# Side-chain swaps in a nanobody designed against a Pseudomonas metallophosphoesterase

The target was a metallophosphoesterase from Pseudomonas, with the sequence: MRLLVMSDLHVEFQPIELPDPALYDVAILAGDINIKGRSSSWACDHFSKETLLVAGNHEFYKSSWNKTLNQLNNPQAAHVQFLEQRTLVIDGVRFLGCTGWADFEGTGNAPLAMLEARALMNDYKVIRVEPQYRKLVPHQTRKVAQESRMWLHRELAQPFEGKTIVVTHFRNRPASTLS

Starting nanobody, numbered sequentially along the chain: QVQLVESGGGPVEAGGSLRLSCAASGRTSSIDAMAWFRQAPGKEREFLSVLNVANGRTSIADSVKGRFTMSRDPAKITVYLQMNGLKPEDTAVYYCAASRPYVVRPSELGKYIDDWGQGTQVTVSS

Here is the predicted structure of the unmutated complex.
């Protein structure tokens, strides 16, 4: 199986030229493709092969958390699949996908990292959460990151005959300082 | 483990309609796909339809497209197969199935089914 893997395309700023579809079997769009649910419609319009989409933080910009997830979960074309804590199989290959987010454990001081993130990161200034449309806060994305990590561990513990591919947007937390 | 119970089968005249139901119980939170298959005497199980639990989308086999429709009750882990314009060749045991992974290609789905129902008989008389 040949994979086309792309991320951080930001096609809302400028168009890009895509590879010849004959060169791959499955496309993976690993977040920050467009804003809002537009990543899904853009994928439907530009890809004819099976396409797996994972949201990045920018998909939630200028929209709400809930509305963005709903739009991404409802693609116009059947060959585009949105993955958020979801598993699927294509041609004997298991794909596990989630955005990931941050658990703030990388510095050894999660409360301080969360305070700094709330003050400095656009994610916590421009993303809204229903029903009150309040700003996203770091403890909410930390909770999502923890849930995604637990989900991923449970899924990887399940035996599977074939290759497993994990698709995330956020970098996994760095390996222990021992490595 | 997931338990699947089919209902709604039985005798029907050609041209008639039936609605099959499948209720899921047990560890239903891990189900990613629900499907309908059938098996006529002396034949292999045939894929009919699959529903993606994540988004509610369905896929229908070409052999029954336009006559059969799959749906679900969003409040319950229950799926339905509406069968219209029934023909004698539709006579089979109809099976509900559950899969943990959603399988993109329907021709491969049978390999990944974790749980099968007991089946319900549909008999179409001429």
């Amino acid at each position: 199986m040949r994979l086309l893997v792309m991320s951080d395309l930001h096609v809302e700023f400028q168009p890009i030229e895509l590879p010849d579809p004959a060169l791959y079997d499955v496309a993976i769009l690993a977040g920050d493709i467009n804003i809002k649910g537009r990543s899904s419609s853009w994928a439907c319009d530009h890809f004819s092969k099976e396409t797996l989409l994972v949201a990045g933080n920018h998909e939630f910009y200028k929209s709400s958390w809930n509305k963005t997830l709903n739009q991404l979960n409802n693609p116009q074309a059947a060959h585009v699949q949105f993955l958020e804590q979801r598993t699927l199989v294509i041609d004997g290959v298991r794909f596990l996908g989630c955005t990931g987010w941050a658990d703030f454990e990388g510095t050894g001081n999660a409360p301080l990292a969360m305070l700094e993130a709330r003050a400095l990161m656009n994610d916590y200034k421009v993303i809204r959460v229903e029903p009150q449309y309040r700003k996203l806060v770091p403890h909410q994305t930390r909770k999502v990151a923890q849930e995604s990590r637990m989900w991923l561990h449970r899924e990887l513990a399940q035996p599977f005959e074939g290759k497993t591919i994990v698709v995330t947007h956020f970098r996994n937390r760095p390996a222990s300082t021992l490595s | 483990q997931v338990q699947l119970v089919e209902s709604g089968g039985g005798p029907v005249e050609a041209g008639g309609s039936l609605r099959l139901s499948c209720a899921a119980s047990g560890r239903t939170s891990s189900i990613d796909a629900m499907a309908w298959f059938r098996q006529a005497p002396g034949k292999e199980r045939e894929f009919l339809s699959v529903l993606n639990v994540a988004n509610g989308r369905t896929s229908i086999a070409d052999s029954v497209k336009g006559r059969f429709t799959m749906s679900r009750d969003p409040a319950k882990i229950t799926v339905y197969l509406q069968m219209n314009g029934l023909k004698p060749e539709d006579t089979a045991v109809y099976y509900c199935a559950a899969s943990r992974p959603y399988v993109v290609r329907p021709s491969e789905l049978g390999k990944y089914i974790d749980d099968w129902g007991q089946g319900t008989q549909v008999t179409v008389s001429s």

All structures and outcomes here came from computed predictions of the interface, and no affinity was measured.

## 1. E108V

The CDR3 swap E108V was predicted to impair binding severely relative to the starting design, which remained the incumbent. The binder's Glu108 had rested against target Asp91 and hydrogen-bonded to its backbone, despite their shared negative charge. Val108 made no persistent contact, and the binder's Arg105 also lost its packing against Asp91. The glutamate's polar contact, and perhaps its support of Arg105, apparently outweighed the repulsion.

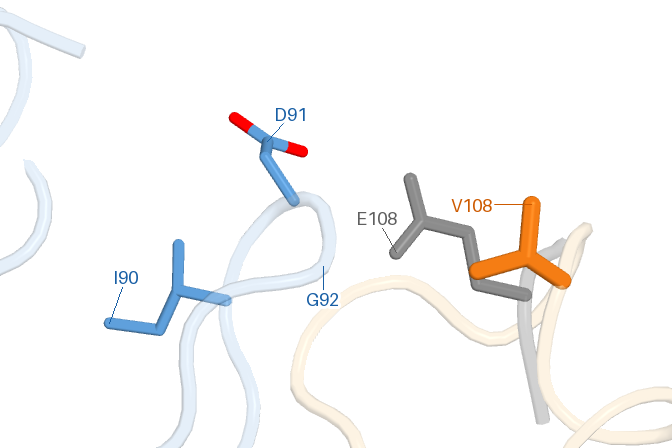
E108V is shown near Ile90, Asp91 and Gly92, with the old side chain gray, the new one orange and the target's residues blue. Dashes in these pictures mark polar contacts in a single prediction; the discussion ignores those that don't recur across predictions.

## 2. A54R

A54R, in CDR2, was predicted to be neutral and was not kept. Ala54 had lain against Arg86 on a target strand. Arginine preserved that contact but brought two positive charges together, and any benefit from its larger surface may have been offset by repulsion.

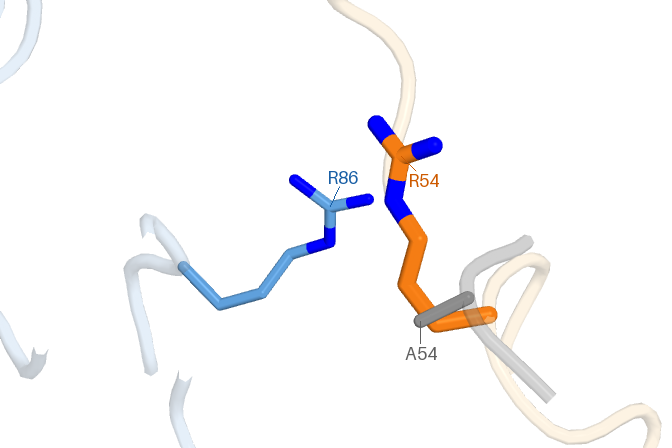
A54R is shown beside target Arg86.

## 3. V103N

The variant carrying V103N in CDR3 scored far below the incumbent. Val103 had only grazed target Val89, yet with asparagine the nanobody could not be placed reliably. So slight a contact did not explain the loss. Valine may instead have shaped the loop between the binder's Tyr102 and Val104, both of which formed backbone hydrogen bonds with Val89.

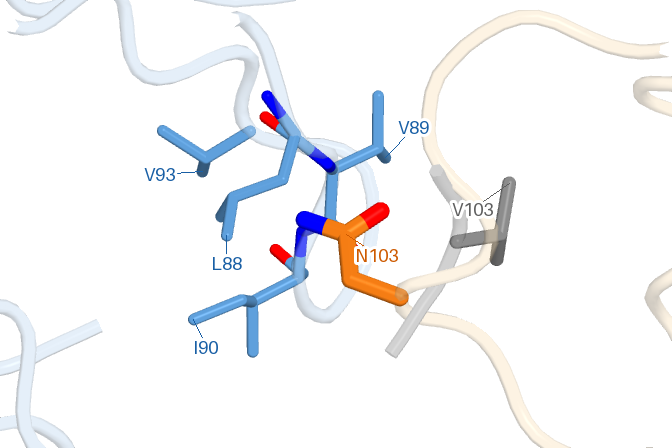
V103N, laid onto the earlier design's pose, is shown near target Leu88, Val89 and Ile90.

## 4. V53A

V53A scored level with the incumbent, which was retained. Neither valine nor alanine at this CDR2 position touched the target consistently, so trimming the side chain appeared to remove nothing the interface used.

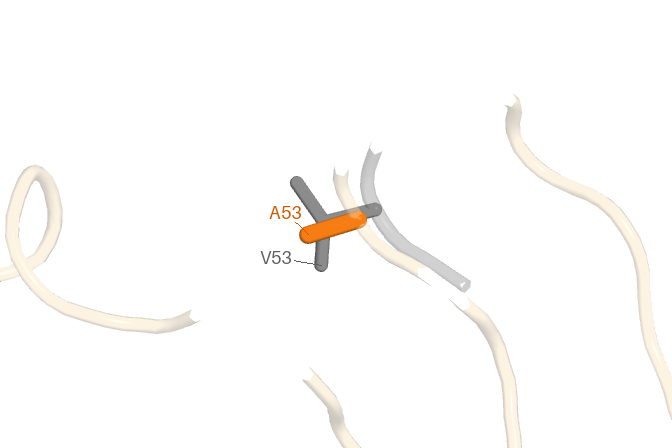
V53A is shown with no target residue close enough to be drawn.

## 5. V103L

V103L was predicted to be strongly deleterious. The marginal contact of Val103 with target Val89 again gave way to an uncertain binding mode. Because leucine is also hydrophobic, polarity alone could not account for both swaps at this position. Valine's compact, β-branched shape, which favors an extended backbone, was a more plausible requirement.

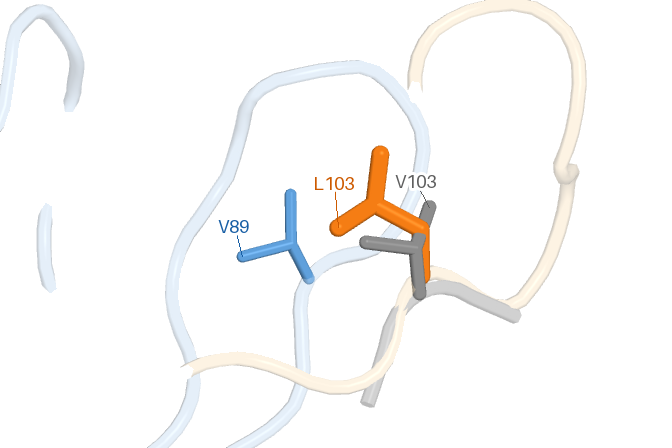
V103L is shown beside target Val89.

## 6. V53T/R57F/K111R

The combination V53T/R57F/K111R was predicted to improve binding and became the incumbent. In CDR2, Thr53 gained a hydrogen bond to target Arg86. Phe57 exchanged arginine's hydrogen bond to the backbone of target Pro75 for packing across Pro75, Ala77 and Ala78, a nonpolar loop patch suited to an aromatic ring. Position 111 in CDR3 had no lasting contact with either side chain.

Elsewhere, the binder's Asp32 gained packing and a salt bridge with Arg86, and its Asn52 hydrogen-bonded to target Gln81. The gain could not be assigned to any one swap.

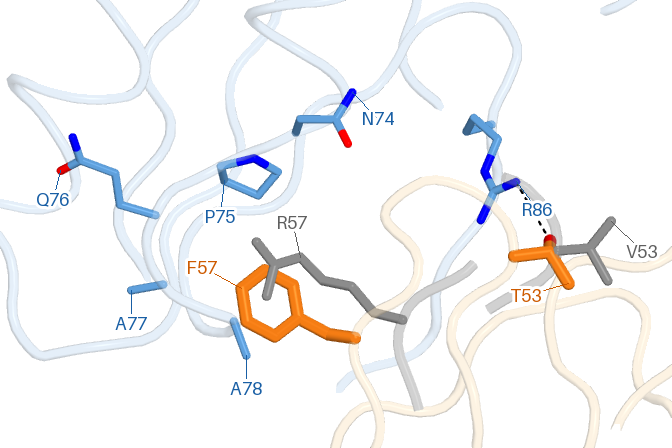
R57F and V53T are shown with target Pro75, Ala77, Ala78 and Arg86.

## 7. N55Q

N55Q, in CDR2, left the score essentially unchanged and was set aside. Asn55 had touched target Pro75, whereas the longer glutamine also reached Gln81 and hydrogen-bonded to the backbone of Val80. The binder's Glu108 gained packing with target Asp91, while its Asp32 lost packing with Arg86. The added contacts brought no net predicted benefit.

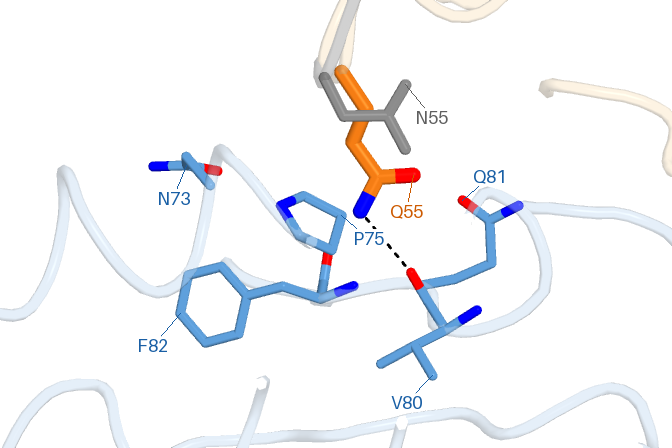
N55Q is shown near target Pro75, Val80 and Gln81.

## 8. R100F/Y102T/Y112G

The CDR3 variant R100F/Y102T/Y112G was far inferior by the score and yielded no dependable model of the complex. In the incumbent, Arg100 formed a salt bridge with Glu155 on a target helix. Tyr102 touched target Gln81 and paired its backbone with Thr87 and Val89, while Tyr112 lay against Val89 and Phe160. Removing a charge and two tyrosine rings probably weakened several anchors at once, although their contributions could not be separated.

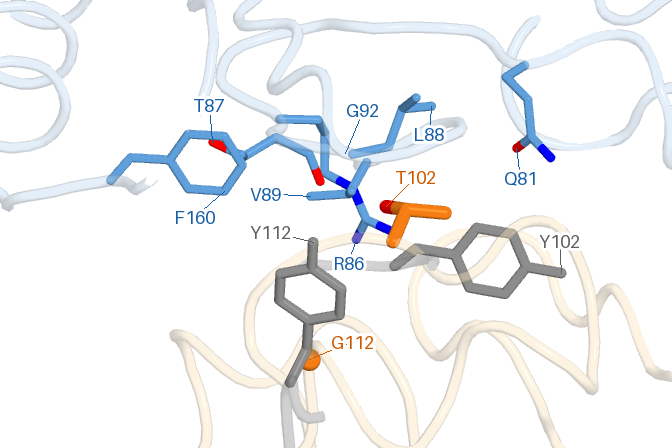
Y102T and Y112G, laid onto the earlier design's pose, are shown near target Gln81, Thr87, Val89 and Phe160.

## 9. D32Q

With D32Q in CDR1, the design scored above the incumbent and replaced it. Asp32 had formed a salt bridge with target Arg86. Glutamine gave up that charge pair but still lay against Arg86, and it extended to Thr87, hydrogen-bonding to its backbone. A longer, neutral amide that can both donate and accept hydrogen bonds apparently suited this strand better than a short acid.

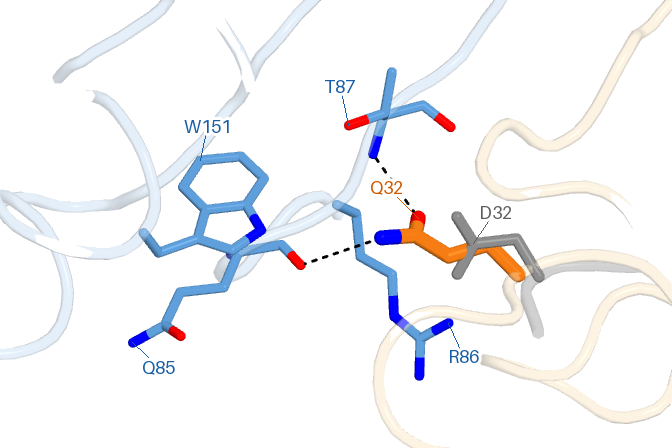
D32Q is shown near target Gln85, Arg86, Thr87 and Trp151.

## 10. P101M/Y102Q/Y112R

P101M/Y102Q/Y112R was predicted to impair binding greatly, and the nanobody's position became uncertain. Pro101 had sat against target Thr87 and Val89, Tyr102 had paired with their backbone and touched Leu88, and Tyr112 had covered Val89 and Phe160. Glutamine and arginine seemed poor substitutes for aromatic rings on this largely hydrophobic surface. As in variant 8, however, both tyrosines changed alongside another residue, so neither was shown to be individually essential.

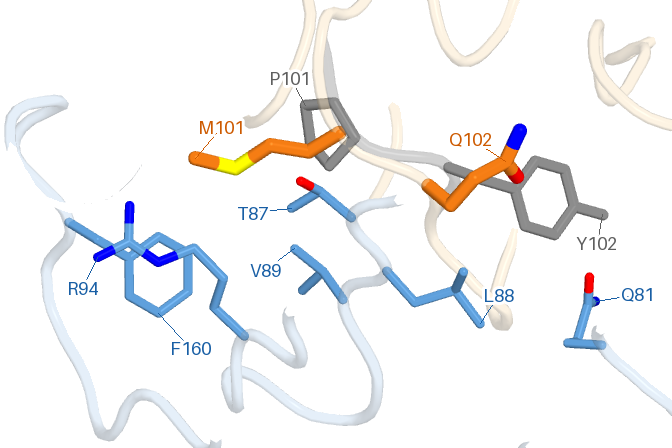
Y102Q and P101M, laid onto the earlier design's pose, are shown near target Thr87, Leu88 and Val89.

## 11. T53S

The effect of T53S was predicted to be neutral, and threonine was retained. Serine also carries a hydroxyl, but it did not maintain the hydrogen bond from Thr53 to target Arg86. In CDR3, Pro101 gained contact with target Leu88 and Arg105 lost packing with Asp91. Together with V53A, this suggested that the small side chain at position 53 contributed only modestly.

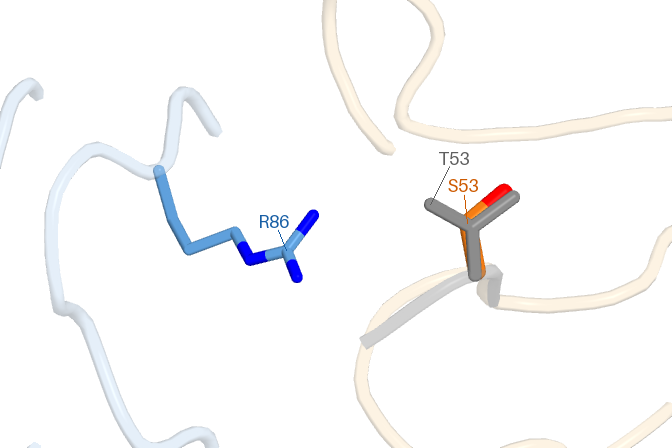
T53S is shown beside target Arg86.

## 12. F57N/V103M/R105Q

F57N/V103M/R105Q scored far below the incumbent. Asn57 abandoned the target patch of Pro75, Ala77 and Ala78 that phenylalanine had covered. Met103 made fuller contact with target Val89 than valine had, and Gln105 replaced the salt bridge to Asp91 with hydrogen bonds to its side chain and backbone.

The binder's Glu108 also lost its bond to the Asp91 backbone, and Tyr112 lost contact with Val89. The result was consistent with a preference for valine at 103, but the lost ring or charge could equally have been responsible.

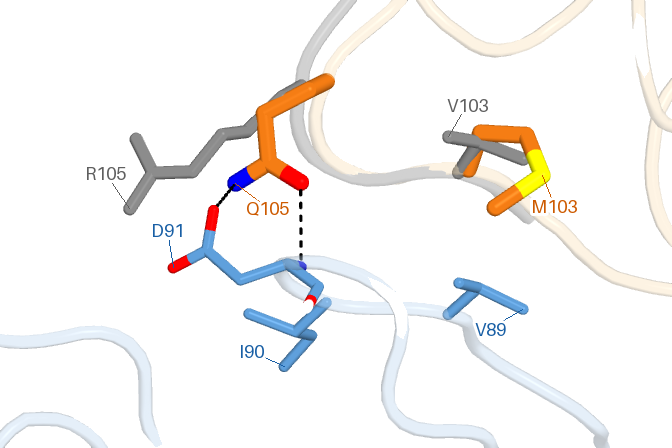
R105Q and V103M are shown with target Val89, Ile90 and Asp91.

## 13. Q32T/T53E/R100A

By the score, Q32T/T53E/R100A was inferior to the incumbent. The shorter Thr32 only brushed target Thr87, losing glutamine's backbone hydrogen bond and its contact with Arg86. Glu53 did not engage Arg86 despite its complementary charge. Ala100 gave up arginine's salt bridge with target Glu155 and its contact with Gln158, and merely skimmed Thr87. Each swap removed a polar interaction, so any of them may have contributed.

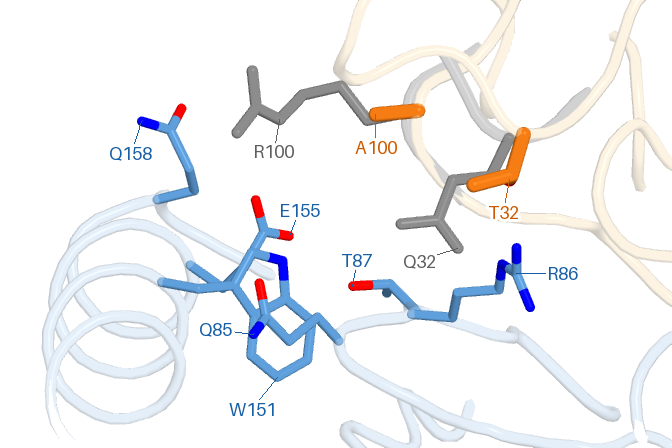
Q32T and R100A are shown near target Arg86, Thr87, Glu155 and Gln158.

## 14. A54E/F57L/P101R

A54E/F57L/P101R was predicted to be highly deleterious. Glu54 added a salt bridge with target Arg86 and a contact with Asn73, but Leu57 kept only a glancing contact with Pro75 from the patch beneath phenylalanine. Arg101 retained proline's contacts with target Thr87 and Val89 and hydrogen-bonded to the Pro159 backbone, while bringing its positive charge near Arg94.

The binder's Val103 gained packing with Val89, but Gln32 lost packing with Thr87 and Thr53 lost its bond to Arg86. Repulsion and poorer coverage of the nonpolar patch were both plausible costs, though neither was isolated.

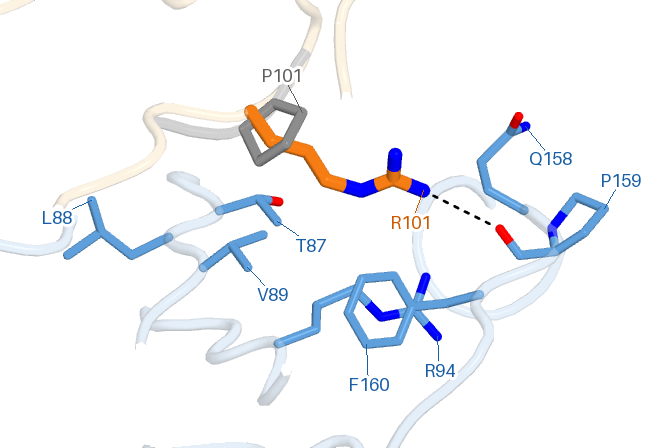
P101R is shown near target Thr87, Val89, Arg94 and Pro159.

## 15. P101A

P101A, in CDR3, was superior by the score and became the incumbent. Alanine kept proline's contact with target Thr87 but not with Val89, and the binder's Gln32 lost packing with Thr87. These losses did not explain the gain. Removing the proline ring may have let the loop settle more easily along the target strand. Methionine and arginine had also removed it, but they were bulkier and came with other swaps.

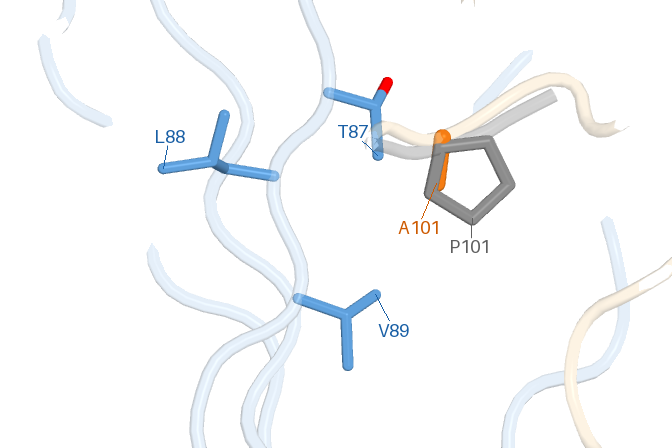
P101A is shown with target Thr87, Leu88 and Val89.

## 16. A54D

A54D was predicted to impair binding and was discarded. Aspartate kept alanine's contact with target Arg86 and added a salt bridge, so the contacts alone did not explain the decline. The cost of stripping water from a carboxylate may have exceeded the benefit of pairing it. That reading was compatible with the low-scoring variant containing A54E and with the tolerance of arginine, whose long side chain could leave its charge exposed.

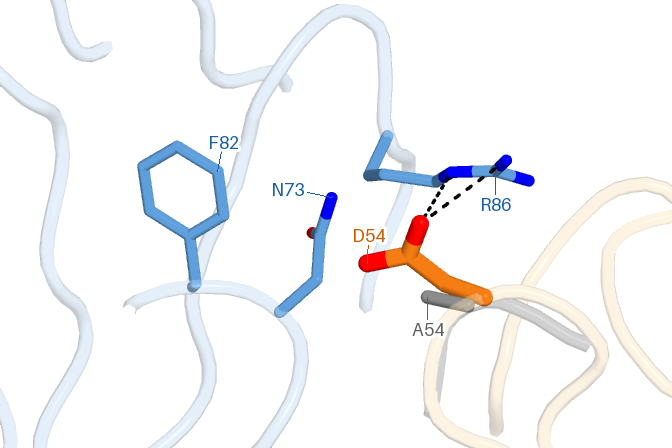
A54D is shown near target Asn73, Phe82 and Arg86.

## 17. R27F

R27F, in CDR1, scored about the same as the incumbent and was not adopted. Arg27 had been close to the like-charged Arg154 on a target helix, and phenylalanine rested against that residue instead. The favorable-looking exchange apparently mattered little at this site.

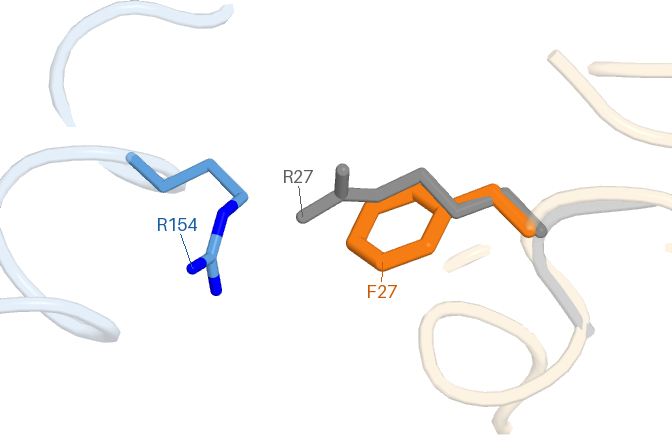
R27F is shown beside target Arg154.

## 18. R27K

R27K was predicted to be neutral, leaving the incumbent in place. Lysine kept the positive charge but made no regular contact with target Arg154. The similar results for arginine, phenylalanine and lysine suggested that position 27 was peripheral to the interface.

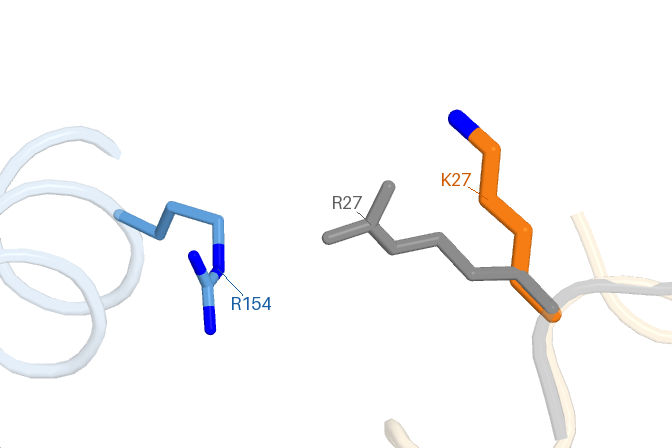
R27K is shown with target Arg154.

## The best design and the target's preferences

The best design was variant 15, which carried D32Q/V53T/R57F/P101A/K111R. It scored far above the starting nanobody, and its interface was predicted with confidence.

Final sequence: QVQLVESGGGPVEAGGSLRLSCAASGRTSSIQAMAWFRQAPGKEREFLSVLNTANGFTSIADSVKGRFTMSRDPAKITVYLQMNGLKPEDTAVYYCAASRAYVVRPSELGRYIDDWGQGTQVTVSS

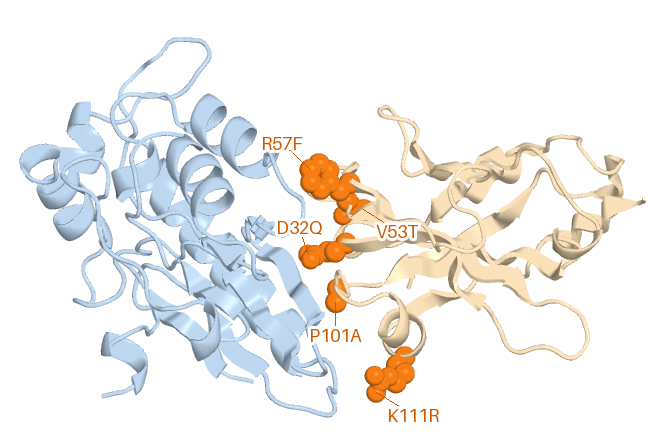
The whole final complex is shown with the target pale blue, the binder pale orange and the side chains that differ from the start as orange spheres.

The predictions favored a CDR3 running along the target strand, with the backbones of Tyr102 and Val104 bonded to Val89 and that of Tyr102 also to Thr87. Alanine was preferred to proline at binder position 101, and valine fared best at 103. Nonpolar surfaces surrounded this pairing: Tyr102 met target Leu88, Val104 met Leu88 and Ile90, and Tyr112 met Val89 and Phe160. Charged residues flanked it, with Arg100 paired to target Glu155 and both Arg105 and Glu108 engaging Asp91. Among these anchors, only the value of Glu108 was tested by a single swap.

Around target Arg86, the predictions favored neutral side chains, with glutamine at binder position 32, supported by Asn52, Thr53 and Ala54. The target patch of Pro75, Ala77 and Ala78 appeared to suit an aromatic ring at 57, although that swap was never isolated. Positions 27 and 55 tolerated the alternatives tried.

The predictions argued against replacing Val103, putting a hydrophobic residue such as valine at 108, removing both CDR3 tyrosines, or placing an acid at 32 or 54 merely to pair with Arg86.